# Side-chain changes in a minibinder against an isochorismatase-like domain

The target was an isochorismatase-like domain-containing protein from Actinomycetes.

Target sequence: MNDTIDWNVEIDTIRDLRARRTKVGPGTSPAVIVIDFQRAFTEHEKIGPGTAVALAHTNELLEAARAAGVPVIYAVMILDSLDDRMLAQRVRSSLTERCERGNPWTEISAAVPPAPTDHIVEKTVASAFYRTRLDDLLAELGVDELIFTGTSTSGCVRASVVDAAYRSFHISIVEECCDDFRTVSGEVSLWDMQDRFGDVVTKQWVLDRFEAMQGADAEALAEATAELA

Starting minibinder sequence: MKLYEIYREFEQKKFDSPEELAEAFLDAYFENSDILDEDAYSSEEEVDAALLGIGLKLLTLFVKHGYNYSLDEAYKIVKDHYIKKMEEK

In silico complex, binder last:
């Protein structure tokens, strides 16, 4: 008897089970974090069409976040040197050359352009927290939740989610906005993260939430204005 | 010619307009890819994802050459070119 695994069926099963998991729930003061949507990770030779789809979904989400007054933070890999100790933290050699400061491949993808109000955090390893200013920035912004987007789902996104979980953040991971050039690895990582670290959510769920935040703000302003009249 | 090499070549070229860049790039890219082969794709969604991927490459070329476009605008240009080429078959 042949027990061949059909990875498309396995992926569909994982997605269905993931959608039905009970969620911990969001915080009250979110920020959206965009992990490594740079040319080095979105335009290299092995990129499939799924990367562009994730970028399109992410840009829509970022526009909605800004409209709702939700901070947007880009985490970008920028290497000032190829110090062997820093590279021992598993940055692959073919990508480290493209992540050196001044290399055009370090640029944030034009598909998700930063706005003037956005924040940029430079990192040298997978996690956006490790020896970066992210902790200080989130404290300054009063953030209690991170809404994760970026690449790769199994790599830098996952490493950052783990660090956020151990800092007691509420965590939302937007499945359409996370990309991995290995589809199976990405889908399993979303499942693993939901099992241990945070909530996997849809883009539409977050968009609806941002719209509701705008509605509540409009009602509060209208009430304050009416009291002053 | 490999598709990545076509993309790298167009980073270096000079163009008089974004329309000239787009036409030349998409002609070269489509000729060297399977995007026009109906048997290479199993659904409209798969084709659209591929067209969006080409749109990302075109967008990056636009920005590199100083042209201000969005991914949606680049994607529309790619899709219009695709439709035109499919009608010519």
């Amino acid at each position: 008897m042949n027990d061949t695994i059909d990875w498309n069926v396995e992926i569909d099963t994982i997605r269905d089970l993931r959608a039905r998991r009970t969620k911990v729930g969001p915080g009250t003061s979110p920020a959206v974090i965009v992990i490594d949507f740079q040319r080095a990770f979105t335009e290299h030779e092995k990129i499939g069409p799924g990367t562009a789809v994730a970028l399109a979904h992410t840009n829509e989400l970022l526009e909605a976040a800004r409209a709702a007054g939700v901070p947007v933070i880009y985490a970008v890999m920028i290497l000032d040197s190829l110090d062997d100790r820093m590279l021992a933290q598993r940055v692959r050699s073919s990508l480290t050359e493209r992540c050196e400061r001044g290399n055009p491949w370090t640029e944030i993808s034009a598909a998700v352009p930063p706005a003037p109000t956005d924040h940029i955090v430079e990192k040298t390893v997978a996690s956006a927290f490790y020896r970066t200013r992210l902790d200080d920035l989130l404290a300054e912004l009063g953030v209690d939740e991170l809404i994760f987007t970026g690449t790769s789902t199994s790599g830098c996104v996952r490493a950052s989610v783990v660090d956020a979980a151990y800092r007691s953040f509420h965590i939302s991971i937007v499945e359409e906005c996370c990309d991995d050039f290995r589809t199976v690895s990405g889908e399993v990582s979303l499942w693993d993260m939901q099992d241990r670290f945070g909530d996997v959510v849809t883009k539409q769920w977050v968009l609806d939430r941002f719209e509701a935040m705008q509605g509540a703000d409009a009602e509060a302003l209208a009430e304050a204005t009416a009291e002053l009249a | 010619m490999k598709l990545y090499e076509i993309y790298r070549e167009f980073e270096q070229k000079k163009f008089d307009s974004p329309e000239e860049l787009a036409e030349a790039f998409l002609d070269a890219y489509f000729e060297n890819s399977d995007i026009l082969d109906e048997d290479a794709y199993s659904s409209e969604e798969e084709v659209d994802a591929a067209l969006l991927g080409i749109g990302l490459k075109l967008l990056t070329l636009f920005v590199k050459h100083g042209y201000n476009y969005s991914l949606d605008e680049a994607y529309k240009i790619v899709k219009d070119h695709y439709i035109k080429k499919m009608e010519e078959k």

Every structure and binding effect described here was computed, and none was measured.

## Val63 to Glu

Val63, on the binder's third helix, rested against target Ala110 and was changed to glutamate. The mutant ranked worse than the starting design, which remained the running best. It could not be placed reliably on the target; a carboxylate was probably a poor partner for the alanine methyl group.

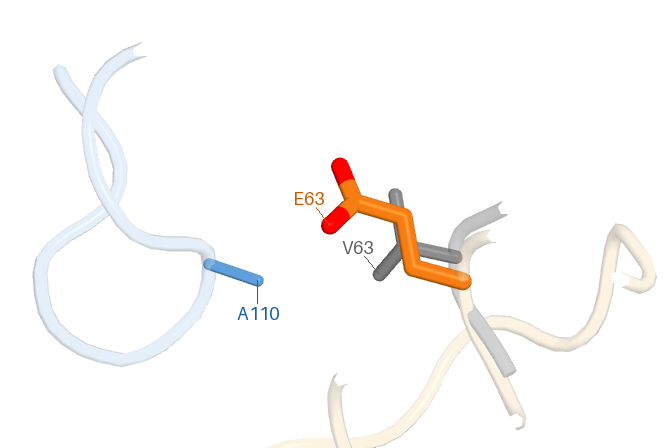
Val63 to Glu beside target Ala110, with the old side chain gray, the new one orange and the target blue. Here and below, any dashes link polar atoms that lie close in one sampled model; the discussion ignores those that don't recur across predictions.

## Tyr4 to Asp and Arg8 to Phe

On the binder's first helix, aspartate replaced Tyr4, which lay against target Glu45 and Trp105, and phenylalanine replaced Arg8, which had no steady partner. Predicted binding was greatly improved, and this became the running best. Asp4 formed a salt bridge with target Arg98, despite the like charge of Glu45 nearby, while Phe8 settled against target Pro104 and Trp105. Either the charge pair or the nonpolar packing could have supplied the gain.

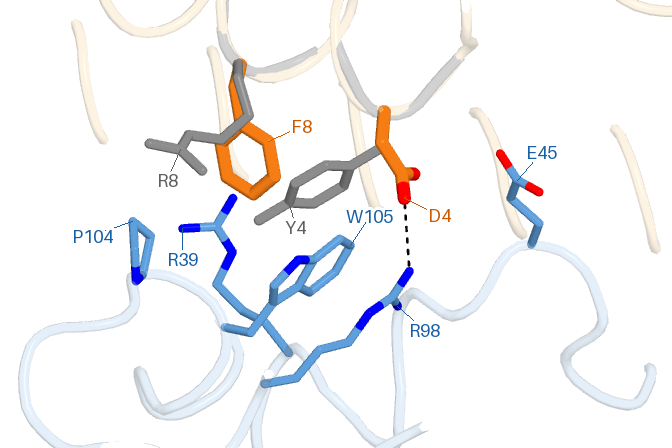
Tyr4 to Asp and Arg8 to Phe, the old binder laid onto the new pose, with target Arg39, Glu45, Arg98, Pro104 and Trp105.

## Asp4 to Trp and Lys64 to Tyr

Binder Asp4, paired with target Arg98, became tryptophan, and binder Lys64, paired with target Glu107 and close to Arg39, became tyrosine. The mutant ranked far worse than the running best. No dependable pose emerged, perhaps because neither aromatic could keep the salt bridge it replaced.

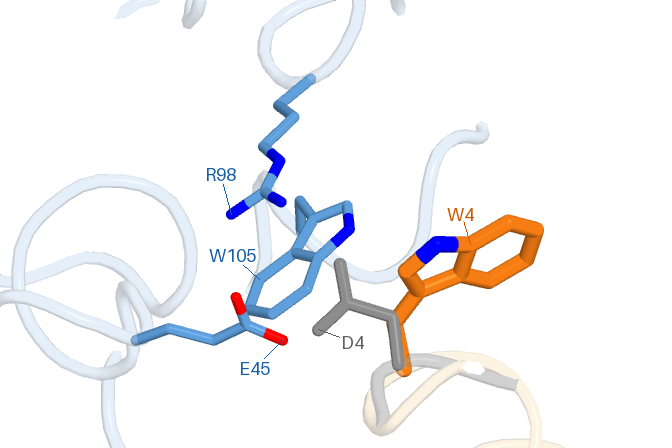
Asp4 to Trp, laid onto the earlier design's pose, with target Glu45, Arg98 and Trp105.

## Asp4 to Glu and Lys57 to Arg

These changes lengthened two binder side chains while keeping their charges: Asp4, the partner of target Arg98, and Lys57, which hydrogen-bonded to the backbone of target Glu43. Predicted binding was reduced, and neither was kept. Glu4 retained the salt bridge, but Arg57 bonded to the backbone of target His44 instead. Binder Tyr7 lost a hydrogen bond to target Arg39, and binder Phe8 left target Pro104, suggesting a small, unfavorable shift of the first helix.

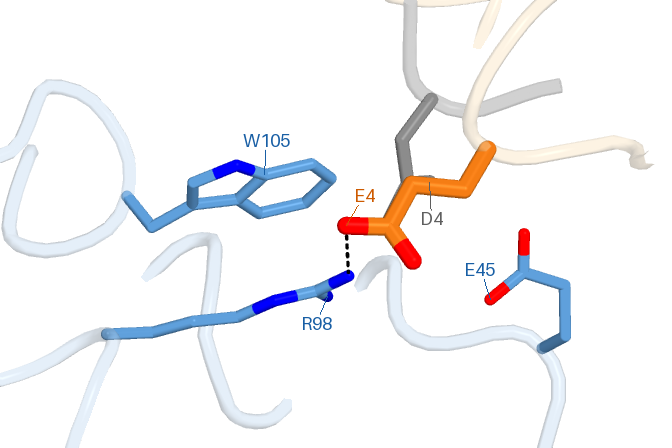
Asp4 to Glu with target Glu45, Arg98 and Trp105.

## Ala49 to Asn

Asparagine replaced the binder's Ala49, which touched target Pro49 from the third helix. The change was predicted to be neutral and was not carried forward. Asn49 met the same proline, and its amide apparently added nothing useful.

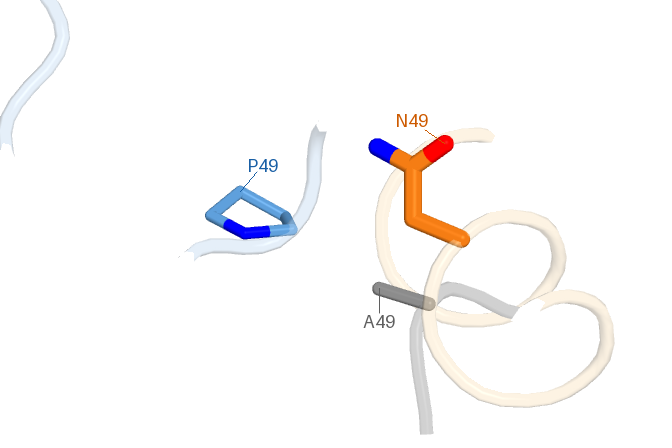
Ala49 to Asn beside target Pro49.

## Phe8 to Tyr and Leu56 to Asp

Binder Phe8, against target Pro104 and Trp105, became tyrosine. On the third helix, aspartate replaced binder Leu56, which contacted target Thr42, Glu43 and Leu55. The pair was predicted to be strongly deleterious and was dropped. The mutant had no trustworthy placement. Burying a charge beside target Leu55 seemed the likelier cause, although the tyrosine was never tested alone.

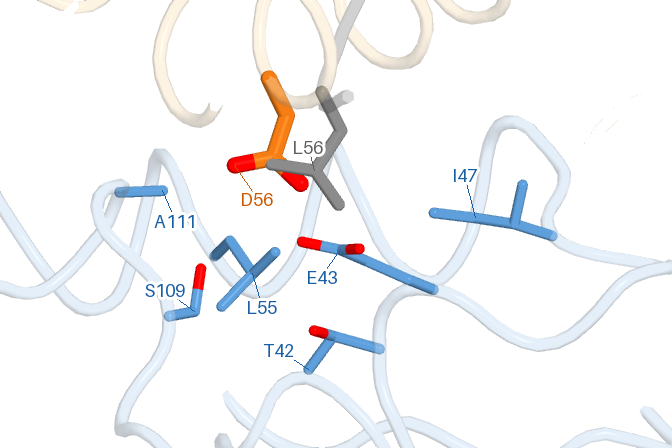
Leu56 to Asp among target Thr42, Glu43, Ile47, Leu55, Ser109 and Ala111.

## Leu56 to Val

The same binder leucine, against target Thr42, Glu43 and Leu55, was shortened to valine. This mutant ranked better and became the running best. Val56 nestled among target Glu43, Ala52, Leu55 and Ala111, and the backbones of binder Leu3 and Asp4 gained hydrogen bonds to target Glu45. A smaller side chain that stayed nonpolar may have let the binder seat more snugly.

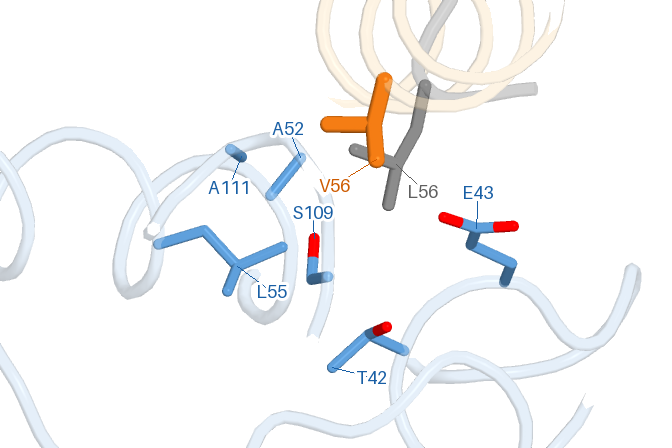
Leu56 to Val among target Thr42, Glu43, Ala52, Leu55, Ser109 and Ala111.

## Leu52 to Met and Thr60 to Ile

Both changes fell on the binder's third helix, where Leu52 covered target Ala52 and Val53, and Thr60 leaned on target Arg39 while hydrogen-bonding to target Glu43. Predicted binding was sharply reduced, so the running best stood. The mutant's position on the target was uncertain. Isoleucine lacked the hydroxyl needed for that bond, and flexible methionine may have fitted less well, but their effects could not be separated.

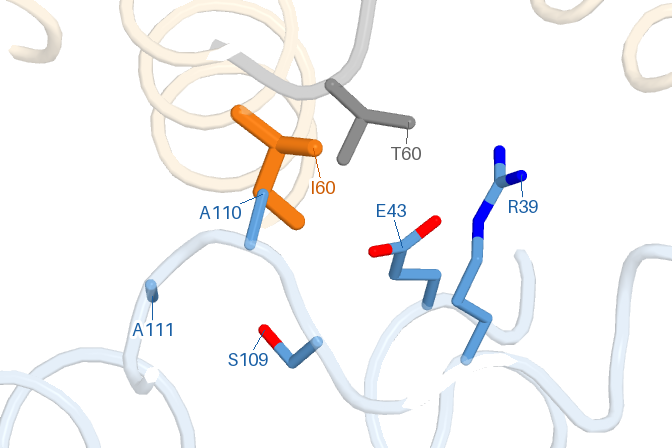
Thr60 to Ile with target Arg39, Glu43, Ser109, Ala110 and Ala111.

## Asp4 to Glu and Lys57 to Arg, alongside Val56

With valine at binder position 56, Asp4 engaged target Glu45, Arg98 and Trp105, and Lys57 held target Glu43. Lengthening both left predicted binding essentially unchanged, and they were not retained. Glu4 kept its salt bridge but lost the backbone hydrogen bond to target Glu45, as did binder Leu3. Arg57 reached the backbones of both target Glu43 and His44, possibly offsetting those losses.

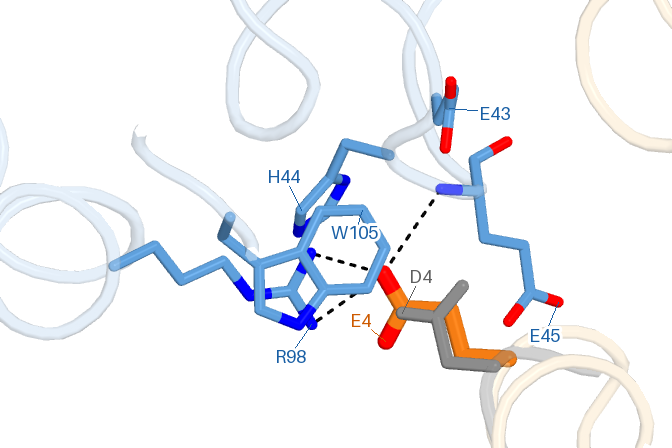
Asp4 to Glu with target Glu43, His44, Glu45, Arg98 and Trp105.

## Ala49 to Asn, alongside Val56

Binder Ala49, still against target Pro49, again became asparagine. The mutant ranked about level with the running best, so alanine stayed. Asn49 additionally touched target Val53, but binder Asp4 and Tyr7 lost hydrogen bonds, which may have cancelled any benefit.

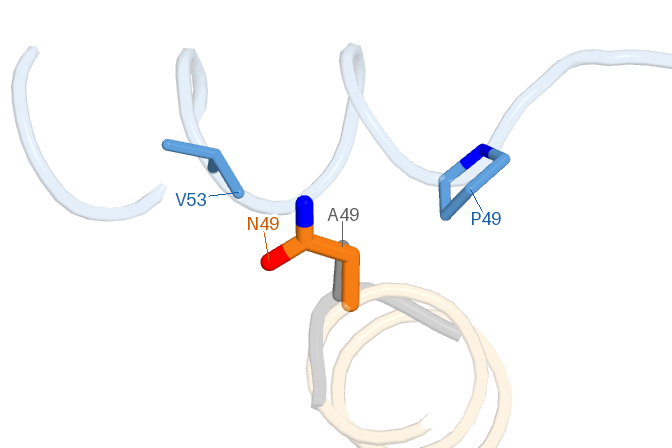
Ala49 to Asn with target Pro49 and Val53.

## Phe8 to Trp and Leu59 to Phe

Larger aromatics replaced binder Phe8, then resting on target Trp105, and binder Leu59, which spanned target Ala110 and Ala111. The mutant ranked far worse and was set aside. Trp8 met target Pro104 instead of Trp105, and Phe59 kept only Ala110. Binder Val56, Thr60 and Leu71 also lost packing, as though the added bulk had propped the surfaces apart.

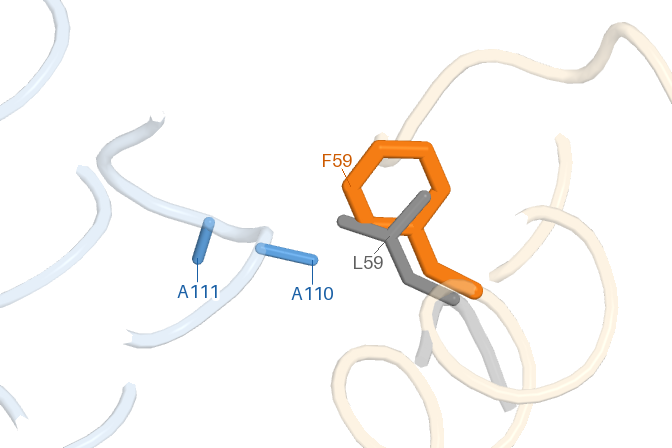
Leu59 to Phe beside target Ala110 and Ala111.

## Phe8 to Met

Methionine alone replaced binder Phe8, the neighbor of target Trp105. The change was predicted to be neutral, and phenylalanine remained. Met8 lay across target Pro104 and Trp105, suggesting that a nonpolar chain could serve here without an aromatic ring.

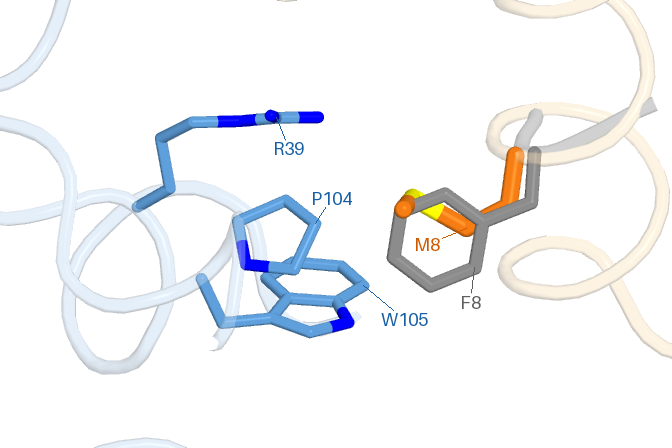
Phe8 to Met with target Arg39, Pro104 and Trp105.

## Thr60 to Ala

Binder Thr60, which contacted target Arg39 and hydrogen-bonded to target Glu43, was trimmed to alanine. Predicted binding was reduced, so threonine was kept. Ala60 only grazed target Arg39, Glu43 and Ala110. Like the earlier isoleucine, it had no hydroxyl, which pointed to the hydrogen bond as a likely contributor, along with the packing.

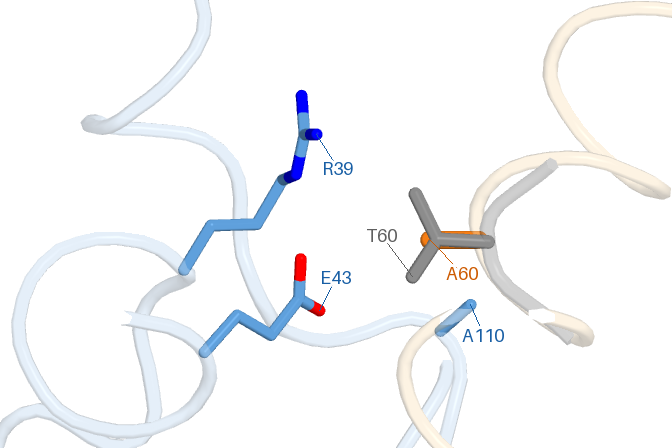
Thr60 to Ala with target Arg39, Glu43 and Ala110.

## Lys2 to Ser and Tyr7 to Gln

Serine replaced Lys2, a binder loop residue that only brushed target Glu45. Glutamine replaced binder Tyr7, which hydrogen-bonded to target Arg39 and Glu43 and lay against Glu43 and Trp105. Together they were predicted to be beneficial, giving a new running best. Ser2 remained peripheral and Gln7 scarcely reached the target, so their own contacts did not explain the gain.

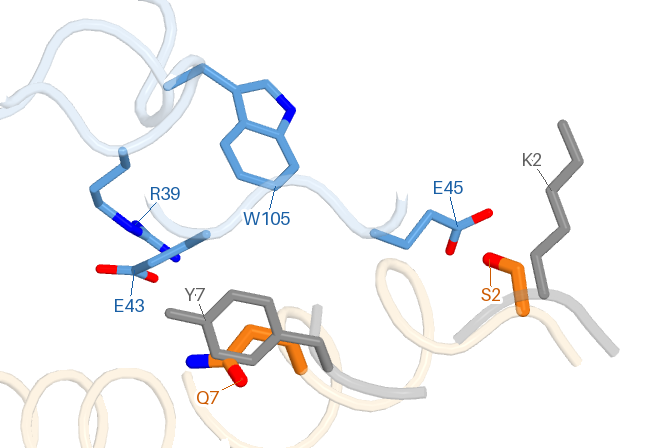
Tyr7 to Gln and Lys2 to Ser with target Arg39, Glu43, Glu45 and Trp105.

## Asp4 to Arg and Gly53 to Glu

Binder Asp4, by now hydrogen-bonded to target His44 and Glu45 and touching Trp105, became arginine. Binder Gly53, in faint contact with target Ala52, became glutamate. The mutant ranked far worse and was discarded. It found no convincing pose. Arginine may have been repelled by target Arg98, or glutamate may have lacked room where glycine had sat.

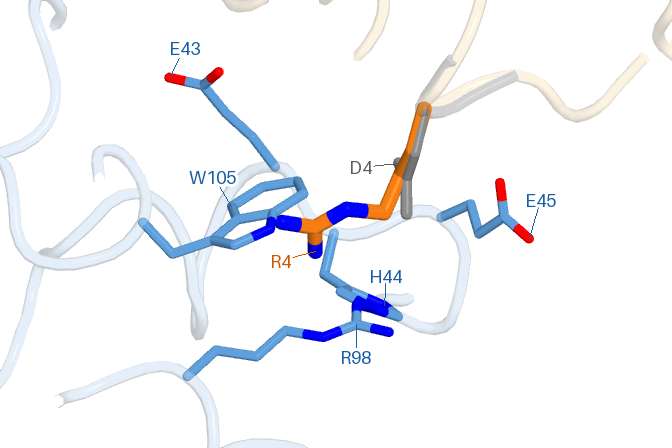
Asp4 to Arg, laid onto the earlier design's pose, with target Glu43, His44, Glu45, Arg98 and Trp105.

## The final design and what the predictions favored

The best design overall carried Lys2 to Ser, Tyr4 to Asp, Tyr7 to Gln, Arg8 to Phe and Leu56 to Val. It ranked far better than the start, and its interface was predicted with confidence.

Final sequence: MSLDEIQFEFEQKKFDSPEELAEAFLDAYFENSDILDEDAYSSEEEVDAALLGIGVKLLTLFVKHGYNYSLDEAYKIVKDHYIKKMEEK

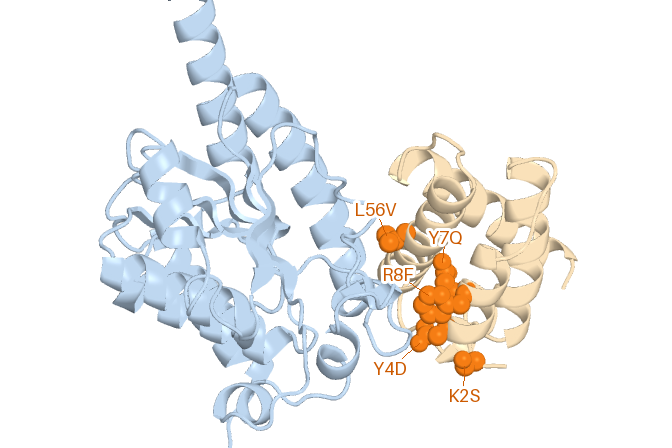
The final complex, with the target pale blue, the binder pale orange and side chains differing from the start as orange spheres.

The predictions favored compact nonpolar side chains along the binder's third helix: Leu52 against target Ala52 and Val53, Val56 beside target Leu55, and Leu59 over target Ala110 and Ala111, supported by binder Leu71 against target Ala56. Polar contacts bordered this patch. Binder Thr60 and Lys57 hydrogen-bonded to target Glu43, while binder Glu11 and Lys64 paired with target Arg39 and Glu107, respectively.

On the binder's first helix, they favored an acidic residue at position 4, preferably aspartate, near target His44, Glu45 and Arg98, and phenylalanine or methionine at position 8 against target Pro104 and Trp105. Binder Gln7 was favored in combination with Ser2. Back on the third helix, position 49 accepted alanine or asparagine.

The clearest things to avoid in the binder were glutamate at position 63 and loss of the hydroxyl at 60. Aspartate at 56, glutamate at 53, tryptophan or arginine at 4, and larger aromatics at 8 and 59 also accompanied much weaker predicted binding, though each was tested only alongside another change.